Client: The target is a bacterial large polyvalent protein-associated domain-containing protein: MGIEEILQRDSKYKYMLLGRMQSDCEYYLGFGNRNQSRLWAGNEEKQIEYMKQLYNSFDEDEKPQWLSMSQILDYARQMIPSAE

The starting design is an antibody Fv: VH: EVQLLESGGGLVQPGGSLRLSCAASGFTDDYYLLSWVRQAPGKGLEWVSSIQPPIGSTYYADSVKGRFTISRDNSKNTLYLQMNSLRAEDTAVYYCARHDLRLGSSSGDASVWGQGTTVTVSS VL: QAVLTQPASLSASPGASASLTCTLRSGFNVGEYVIYWYQQKPGSPPQYLLRYYSDKFKQQGSGVPSRFSGSKDASANAGILLISGLQSEDEADYYCMIIHNRRLVFGGGTKLTVL

Here is the predicted structure of the unmutated complex.
């Protein structure tokens, strides 16, 4: 499933998928012991990139209250080893 | 106008069970978060559990996890809280609440609460 | 450490203004959250007053007088409930709340006394 197809879906679908991807991050960082096979996007970098694009794809009045960009970036910091 | 009405509270012994119901007019949108919030006598507000359509993902406070189950019956427009293994510290008024998760709400109140139902867990 | 911190009490005179604060813990950015405010009087359920995200995205609760208003103080990382023209019936407990990870996170509440 490509990100371009996902971004064209309605807000209901995008809410659902973003929520699933957040849950995947929580599993990965917790009981999943950093196992990338449960990440919806398949790896850490794609997971974070898709979550950012999903979050930014909502119209301003429809952005979710339950997940912030700061939280997505915090997942990135925890899931993606620093290359710098 | 949306109205929420809780029922099912009562007196129960420790270790007992109760099921709370929240009847709602106007459950219609996948953008709403449905929650149970409780308030022990003389204490503040404490979130208990939430369920979000359309998938119905459920969330629980650590204090109730494994003992309480939130559920929804869309055909009856009703939210439930099944409470098992009740403890004295579960004594509270239980409210159901509905919150609009979008920044730009519709014309109705973004936060709607019921009047509450009282649960007393005592020997 | 509590996510939302409210002063336990606040006193103000009739006709004056009260500014109630709801401070988010380090690691939370007030600019990213909708701040909900509730009034509660003894023996009654909480009453929804308003929510505030920005001047563009805010909502006054049904029937709530315009003398109640919300704002944010970014430098203090806090939501603000302003009550102007205080009346004796404004004496109550006031709670702030945010939605975070589909959980409702409440402040501890402020008891407002109108002397």
């Amino acid at each position: 499933m490509g990100i371009e197809e996902i971004l064209q879906r309605d807000s209901k679908y995008k809410y659902m998928l973003l929520g699933r991807m957040q849950s995947d991050c929580e599993y990965y960082l917790g009981f999943g012991n950093r196992n990338q096979s449960r990440l919806w996007a398949g790896n850490e970098e794609k997971q974070i990139e898709y979550m950012k694009q999903l979050y930014n794809s909502f119209d301003e009045d429809e952005k979710p209250q339950w997940l912030s960009m700061s939280q997505i970036l915090d997942y990135a910091r925890q899931m993606i080893p620093s290359a710098e | 106008e949306v109205q929420l009405l809780e029922s099912g509270g009562g007196l129960v012994q420790p270790g007992g069970s109760l099921r709370l119901s929240c009847a709602a007019s106007g459950f219609t949108d996948d953008y709403y978060l449905l929650s149970w919030v409780r308030q022990a006598p003389g204490k503040g507000l404490e979130w208990v559990s939430s369920i979000q359509p359309p998938i119905g993902s459920t969330y629980y406070a650590d204090s109730v996890k494994g003992r309480f189950t939130i559920s929804r019956d869309n055909s009856k427009n009703t939210l439930y809280l099944q409470m098992n293994s009740l403890r004295a510290e579960d004594t509270a008024v239980y409210y159901c609440a509905r919150h609009d998760l979008r920044l730009g709400s519709s014309s109705g109140d973004a936060s709607v609460w019921g009047q509450g139902t009282t649960v007393t867990v005592s020997s | 450490q509590a996510v939302l911190t409210q002063p336990a009490s606040l006193s103000a005179s009739p006709g004056a203004s009260a500014s109630l604060t709801c401070t988010l813990r380090s690691g939370f950015n007030v600019g990213e959250y909708v701040i909900y405010w509730y009034q509660q009087k003894p023996g009654s359920p909480p009453q929804y007053l308003l929510r505030y995200y920005s001047d563009k995205f805010k909502q006054q609760g049904s029937g709530v007088p315009s003398r109640f208003s919300g704002s944010k103080d970014a430098s203090a990382n806090a939501g603000i409930l302003l009550i102007s023209g205080l009346q004796s019936e404004d004496e109550a407990d006031y709670y702030c709340m945010i939605i975070h990870n589909r959980r409702l996170v409440f402040g501890g509440g402020t008891k407002l006394t109108v002397l």

How does it sit?

Consultant: The structures and binding changes here are all computed, and none is confirmed by measurement. Binder residues are marked HC (heavy chain) or LC (light chain) and numbered sequentially along each chain; unmarked residues are the target's.

CDR-H3 runs along the target from Asp61 to Trp66, making backbone hydrogen bonds, while HC Leu101 rests against Tyr15 and Trp66. LC Val34, LC Tyr36 and LC Ile99 surround Gln65, and CDR-L3 reaches Gln22 and Gln71.

Client: Is binding impaired by HC L103E?

Consultant: Yes, it is predicted to be impaired. In CDR-H3, HC Leu103 lies against Lys63 and bonds backbone to backbone with Asp61. The variant has no reliable placement, but nearby Glu60 and Asp61 may repel a glutamate.

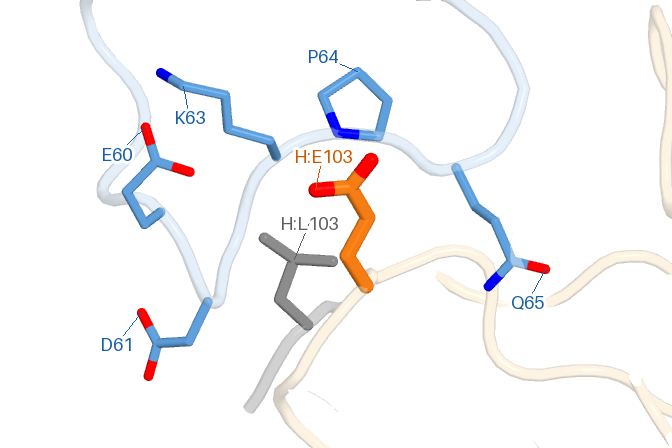
HC L103E near Glu60, Asp61 and Lys63, with the old side chain gray, the new orange and target residues blue. Dashes in these pictures mark polar contacts in a single prediction; only those that persist from model to model count as bonds in the text.

Client: Would a variant with LC Y36S and LC I99R be preferred over the start?

Consultant: No, the start is predicted to bind far better. LC Tyr36 in CDR-L1 hydrogen-bonds to Gln65, which LC Ile99 in CDR-L3 also touches. The new contacts are uncertain; shrinking one wall and putting a long, charged residue in another plausibly spoils that enclosure.

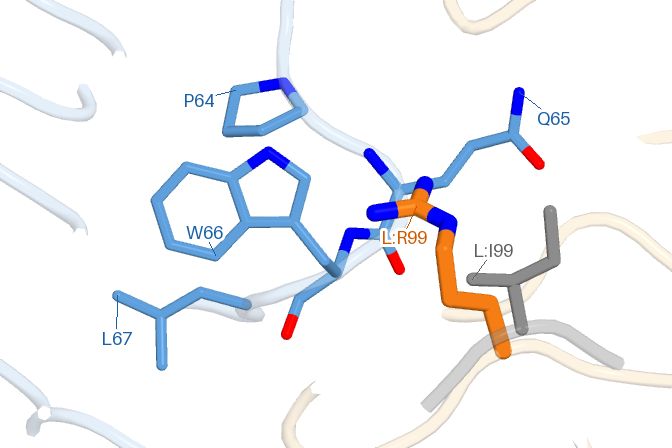
LC I99R, overlaid on the earlier pose, near Gln65 and Trp66.

Client: Do HC R102L and HC G104P make a better or a worse binder?

Consultant: A far worse one, by prediction, with no dependable pose. Originally, HC Arg102 touches Glu62 and its backbone bonds to Gln65, while HC Gly104 pairs with the Asp61 backbone. Proline restricts the backbone and lacks an amide hydrogen, which could disrupt this pairing, though either mutation may be responsible.

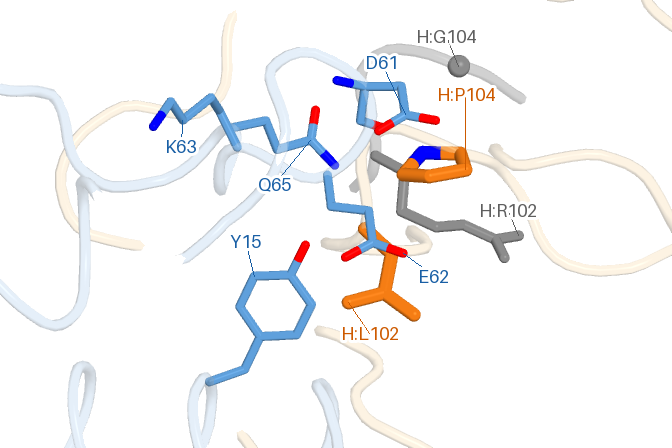
HC R102L and HC G104P near Asp61, Glu62 and Gln65.

Client: Following HC R102Y and LC R51Q, how does binding compare?

Consultant: It is predicted to be worse. The arginine beside Glu62 goes, as does framework LC Arg51, which only grazes Gln65. Losing positive charge near an acidic patch may matter, but the variant cannot be placed well enough to tell.

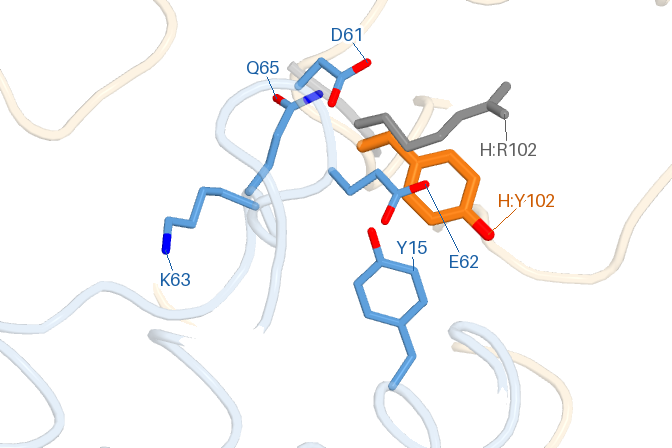
HC R102Y near Tyr15, Glu62 and Gln65.

Client: Does HC Y31A with HC Q52I help or hurt?

Consultant: It hurts predicted binding. HC Tyr31 in CDR-H1 leans on Tyr15, which HC Gln52 in CDR-H2 scarcely reaches. Alanine probably gives up aromatic packing, although the new arrangement is unresolved and neither mutation is isolated.

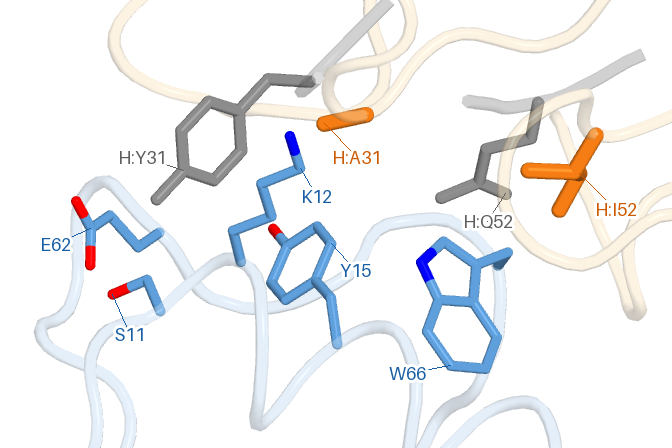
HC Y31A and HC Q52I near Lys12, Tyr15 and Trp66.

Client: Is binding impaired by HC D30P with HC D100A?

Consultant: No, it is predicted to be preserved, and the start remains the best design so far. HC Pro30 loses the aspartate's contact with Lys12, while HC Ala100 keeps the backbone bond to Gln65, which needs no particular side chain. Elsewhere, HC Arg102 gains a salt bridge to Glu62 and LC Arg102 a hydrogen bond to Gln22, perhaps compensating.

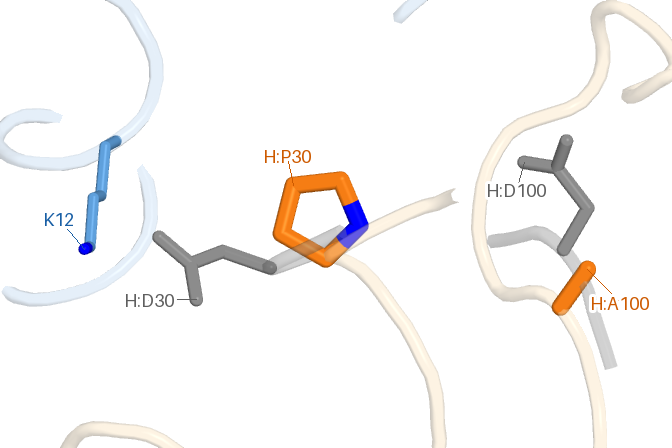
HC D100A and HC D30P, with the target's Lys12.

Client: Would HC L101R with HC R102H be preferred?

Consultant: No, the start is expected to bind far better. Both original residues hold Gln65 through their backbones, and the leucine nestles against Tyr15 and Trp66. No trustworthy pose emerges; burying a charge at that aromatic site may be costly, though the histidine could contribute.

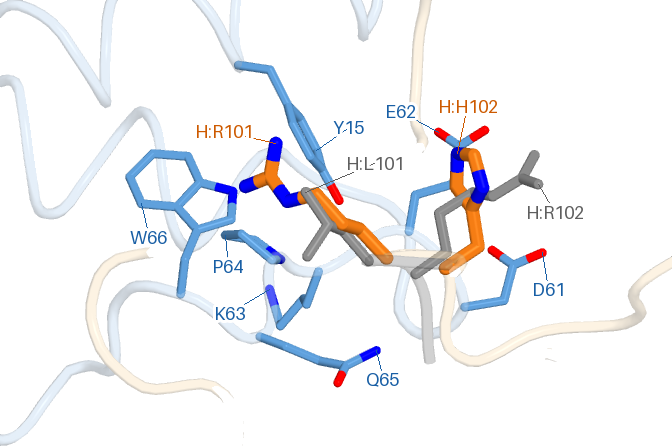
HC L101R and HC R102H, overlaid on the earlier pose, near Tyr15, Gln65 and Trp66.

Client: Does HC L103R make a better or a worse binder?

Consultant: A far better one, by prediction, and it becomes the best design so far. Arginine keeps leucine's contacts and adds a salt bridge to Glu60, a hydrogen bond to Tyr55 and a backbone bond with Lys63. LC Lys56 loses its own bridge to Glu60. Charge complementarity would explain both this result and glutamate's.

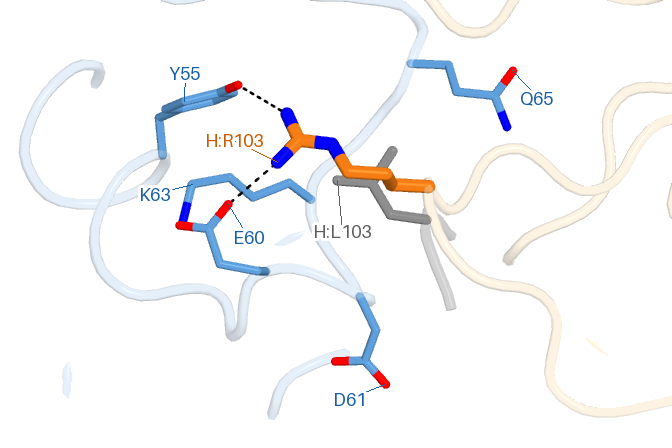
HC L103R near Tyr55, Glu60, Asp61 and Lys63.

Client: Following LC N101S, how does binding compare with that design?

Consultant: It is predicted to be comparable, so the mutation is not kept. In CDR-L3, serine, also small and polar, reproduces asparagine's hydrogen bonds to Gln22 and Gln71 and its backbone pairing with Trp66.

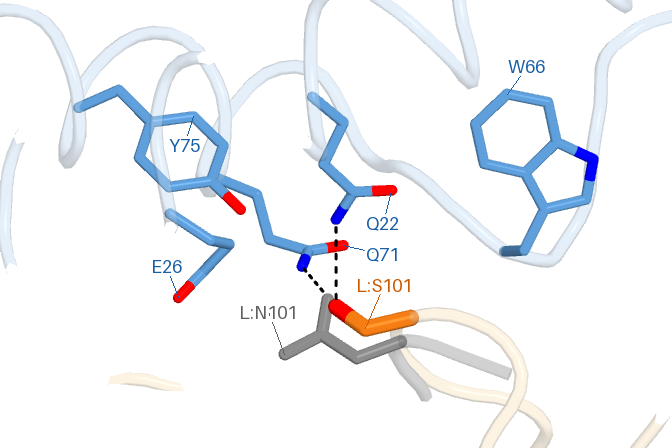
LC N101S near Gln22, Trp66 and Gln71.

Client: Does HC S106K with LC F57I help or hurt?

Consultant: It helps predicted binding, and both mutations carry forward. HC Ser106 in CDR-H3 has no lasting target contact, whereas lysine forms salt bridges with Asp61 and Glu62. In CDR-L2, LC Ile57 touches Glu60 and Asp61 as phenylalanine does. The added charge pairing may outweigh backbone bonds lost elsewhere to Asp61 and Trp66, but the mutations' shares are unknown.

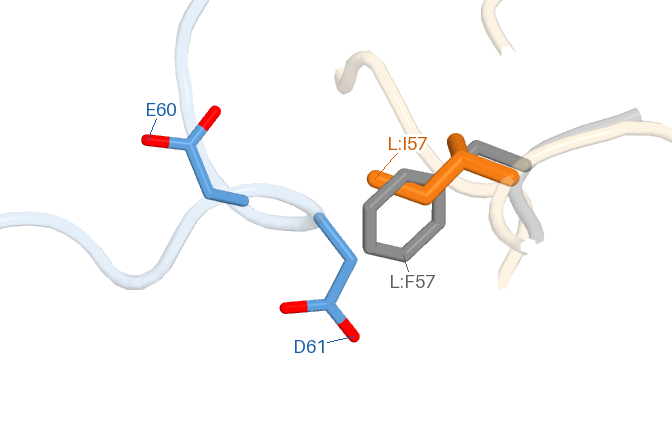
LC F57I near Glu60 and Asp61.

Client: Is binding impaired by HC R102M?

Consultant: No, it is preserved in the prediction, and arginine stays. Methionine retains the backbone bond to Gln65 and lies against Tyr15 and Glu62. Charge here therefore seems dispensable; the earlier losses may reflect side-chain shape or the accompanying mutations.

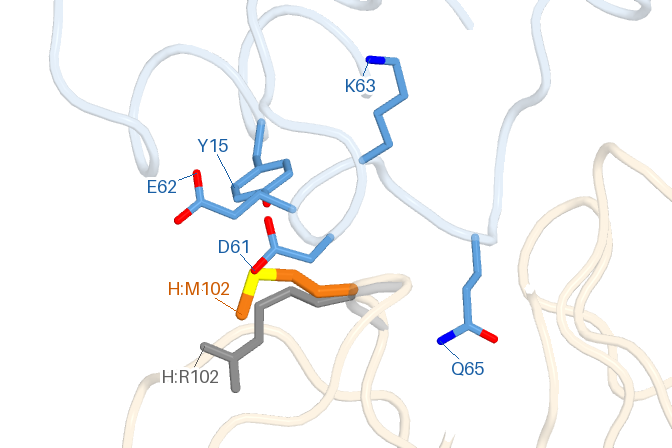
HC R102M near Tyr15, Glu62 and Gln65.

Client: Would HC K106L with LC V34I be preferred?

Consultant: No, the best design so far is predicted to bind far better. Leucine forfeits the salt bridges to Asp61 and Glu62 and finds no stable replacement. LC Ile34 still touches Gln65, but its CDR-L1 neighbor LC Glu32 loses contacts with Ser70. Lost charge is a likely cause, though not an isolated one.

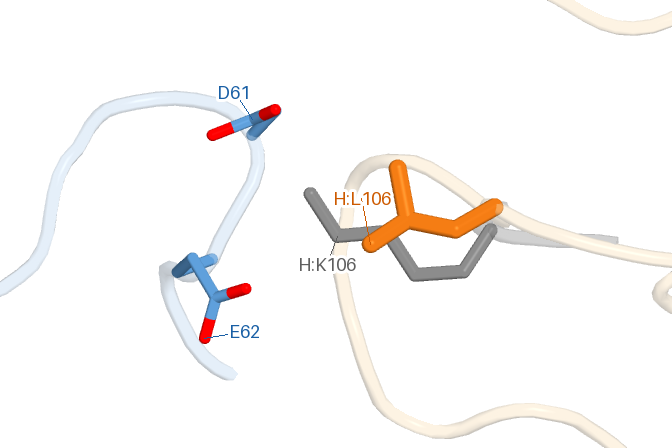
HC K106L near Asp61 and Glu62.

Client: Do LC N101S and LC R102L make a better or a worse binder?

Consultant: Neither; predicted binding stays comparable, and the pair is set aside. Serine keeps the bonds to Gln22 and Gln71 and restores backbone pairing with Trp66. Leucine loses arginine's hydrogen bond to Gln22 but still covers Trp66, suggesting that a hydrocarbon side chain suffices there.

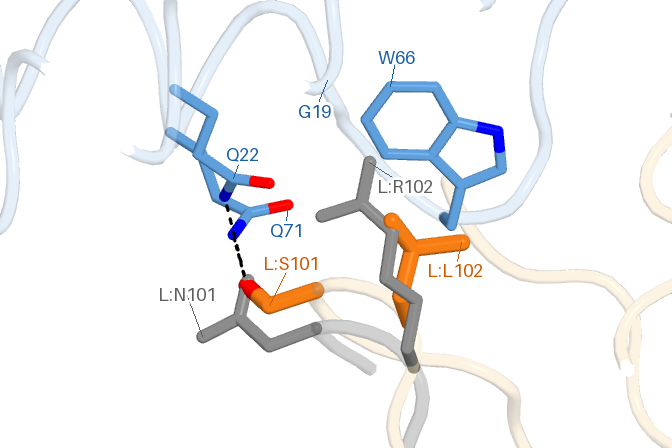
LC N101S and LC R102L near Gln22, Trp66 and Gln71.

Client: Following HC Q52F and LC N101S, how does binding compare?

Consultant: It is predicted to be better, and both are kept. HC Gln52 only brushes Trp66, whereas phenylalanine packs against it, and LC Arg102 leaves that tryptophan. Nearby, HC Pro54 gains contact with Tyr15, and HC Ile55 with Gly19 and Arg20. LC Ser101 bonds to Gln71 but not Gln22. Since serine alone is neutral in an earlier design, the aromatic packing probably drives the gain.

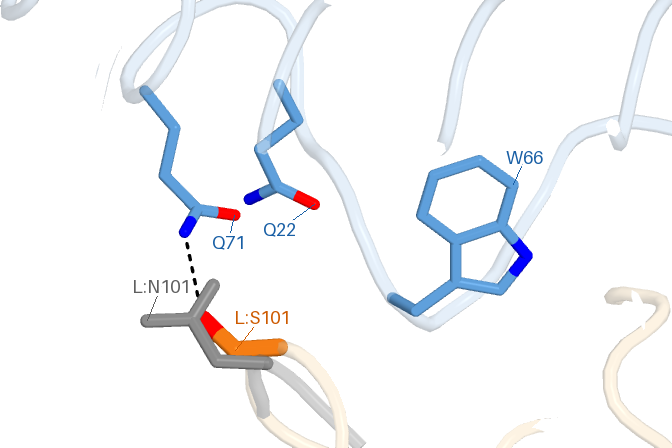
LC N101S near Gln22, Trp66 and Gln71.

Client: Does HC D100Q with LC S101F help or hurt?

Consultant: Neither, by prediction, so they are not adopted. HC Gln100 keeps the backbone bond to Gln65. LC Phe101 trades the Gln71 hydrogen bond for packing against Gln22 and Glu26. HC Arg102 gains contact with Glu62 while HC Lys106 loses its Asp61 bridge, so the changes may cancel.

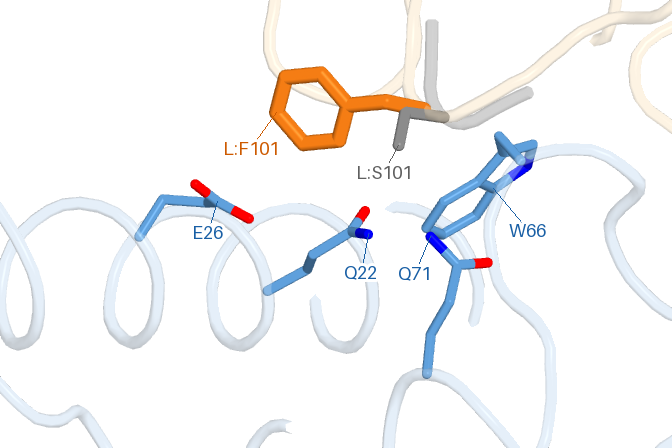
LC S101F near Gln22, Glu26 and Gln71.

Client: Which design is best overall?

Consultant: The one combining HC Q52F, HC L103R, HC S106K, LC F57I and LC N101S, predicted to bind far better than the start, with a confidently modelled interface: VH: EVQLLESGGGLVQPGGSLRLSCAASGFTDDYYLLSWVRQAPGKGLEWVSSIFPPIGSTYYADSVKGRFTISRDNSKNTLYLQMNSLRAEDTAVYYCARHDLRRGSKSGDASVWGQGTTVTVSS VL: QAVLTQPASLSASPGASASLTCTLRSGFNVGEYVIYWYQQKPGSPPQYLLRYYSDKIKQQGSGVPSRFSGSKDASANAGILLISGLQSEDEADYYCMIIHSRRLVFGGGTKLTVL

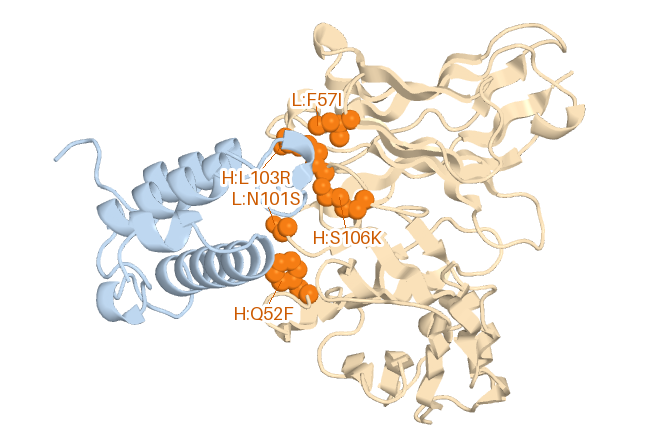
The final complex, with the target pale blue, the binder pale orange and side chains differing from the start as orange spheres.

Client: What does this target want from a binder?

Consultant: The predictions favor long, positive side chains at HC 103 and HC 106, facing Glu60, Asp61 and Glu62. They favor hydrophobic packing on Tyr15 and Trp66, from HC Tyr31, HC Phe52 and HC Leu101. They also favor holding Gln65 between the CDR-H3 backbone, LC Tyr36 and LC Ile99. HC 100, LC 101 and LC 102 appear more tolerant, and HC 102 accepts methionine.

The predictions argue against an acidic residue at HC 103. Less certainly, since the evidence comes from paired mutations, they disfavor removing the charge at HC 106, placing proline at HC 104 or arginine at HC 101 or LC 99, and shrinking HC Tyr31 or LC Tyr36.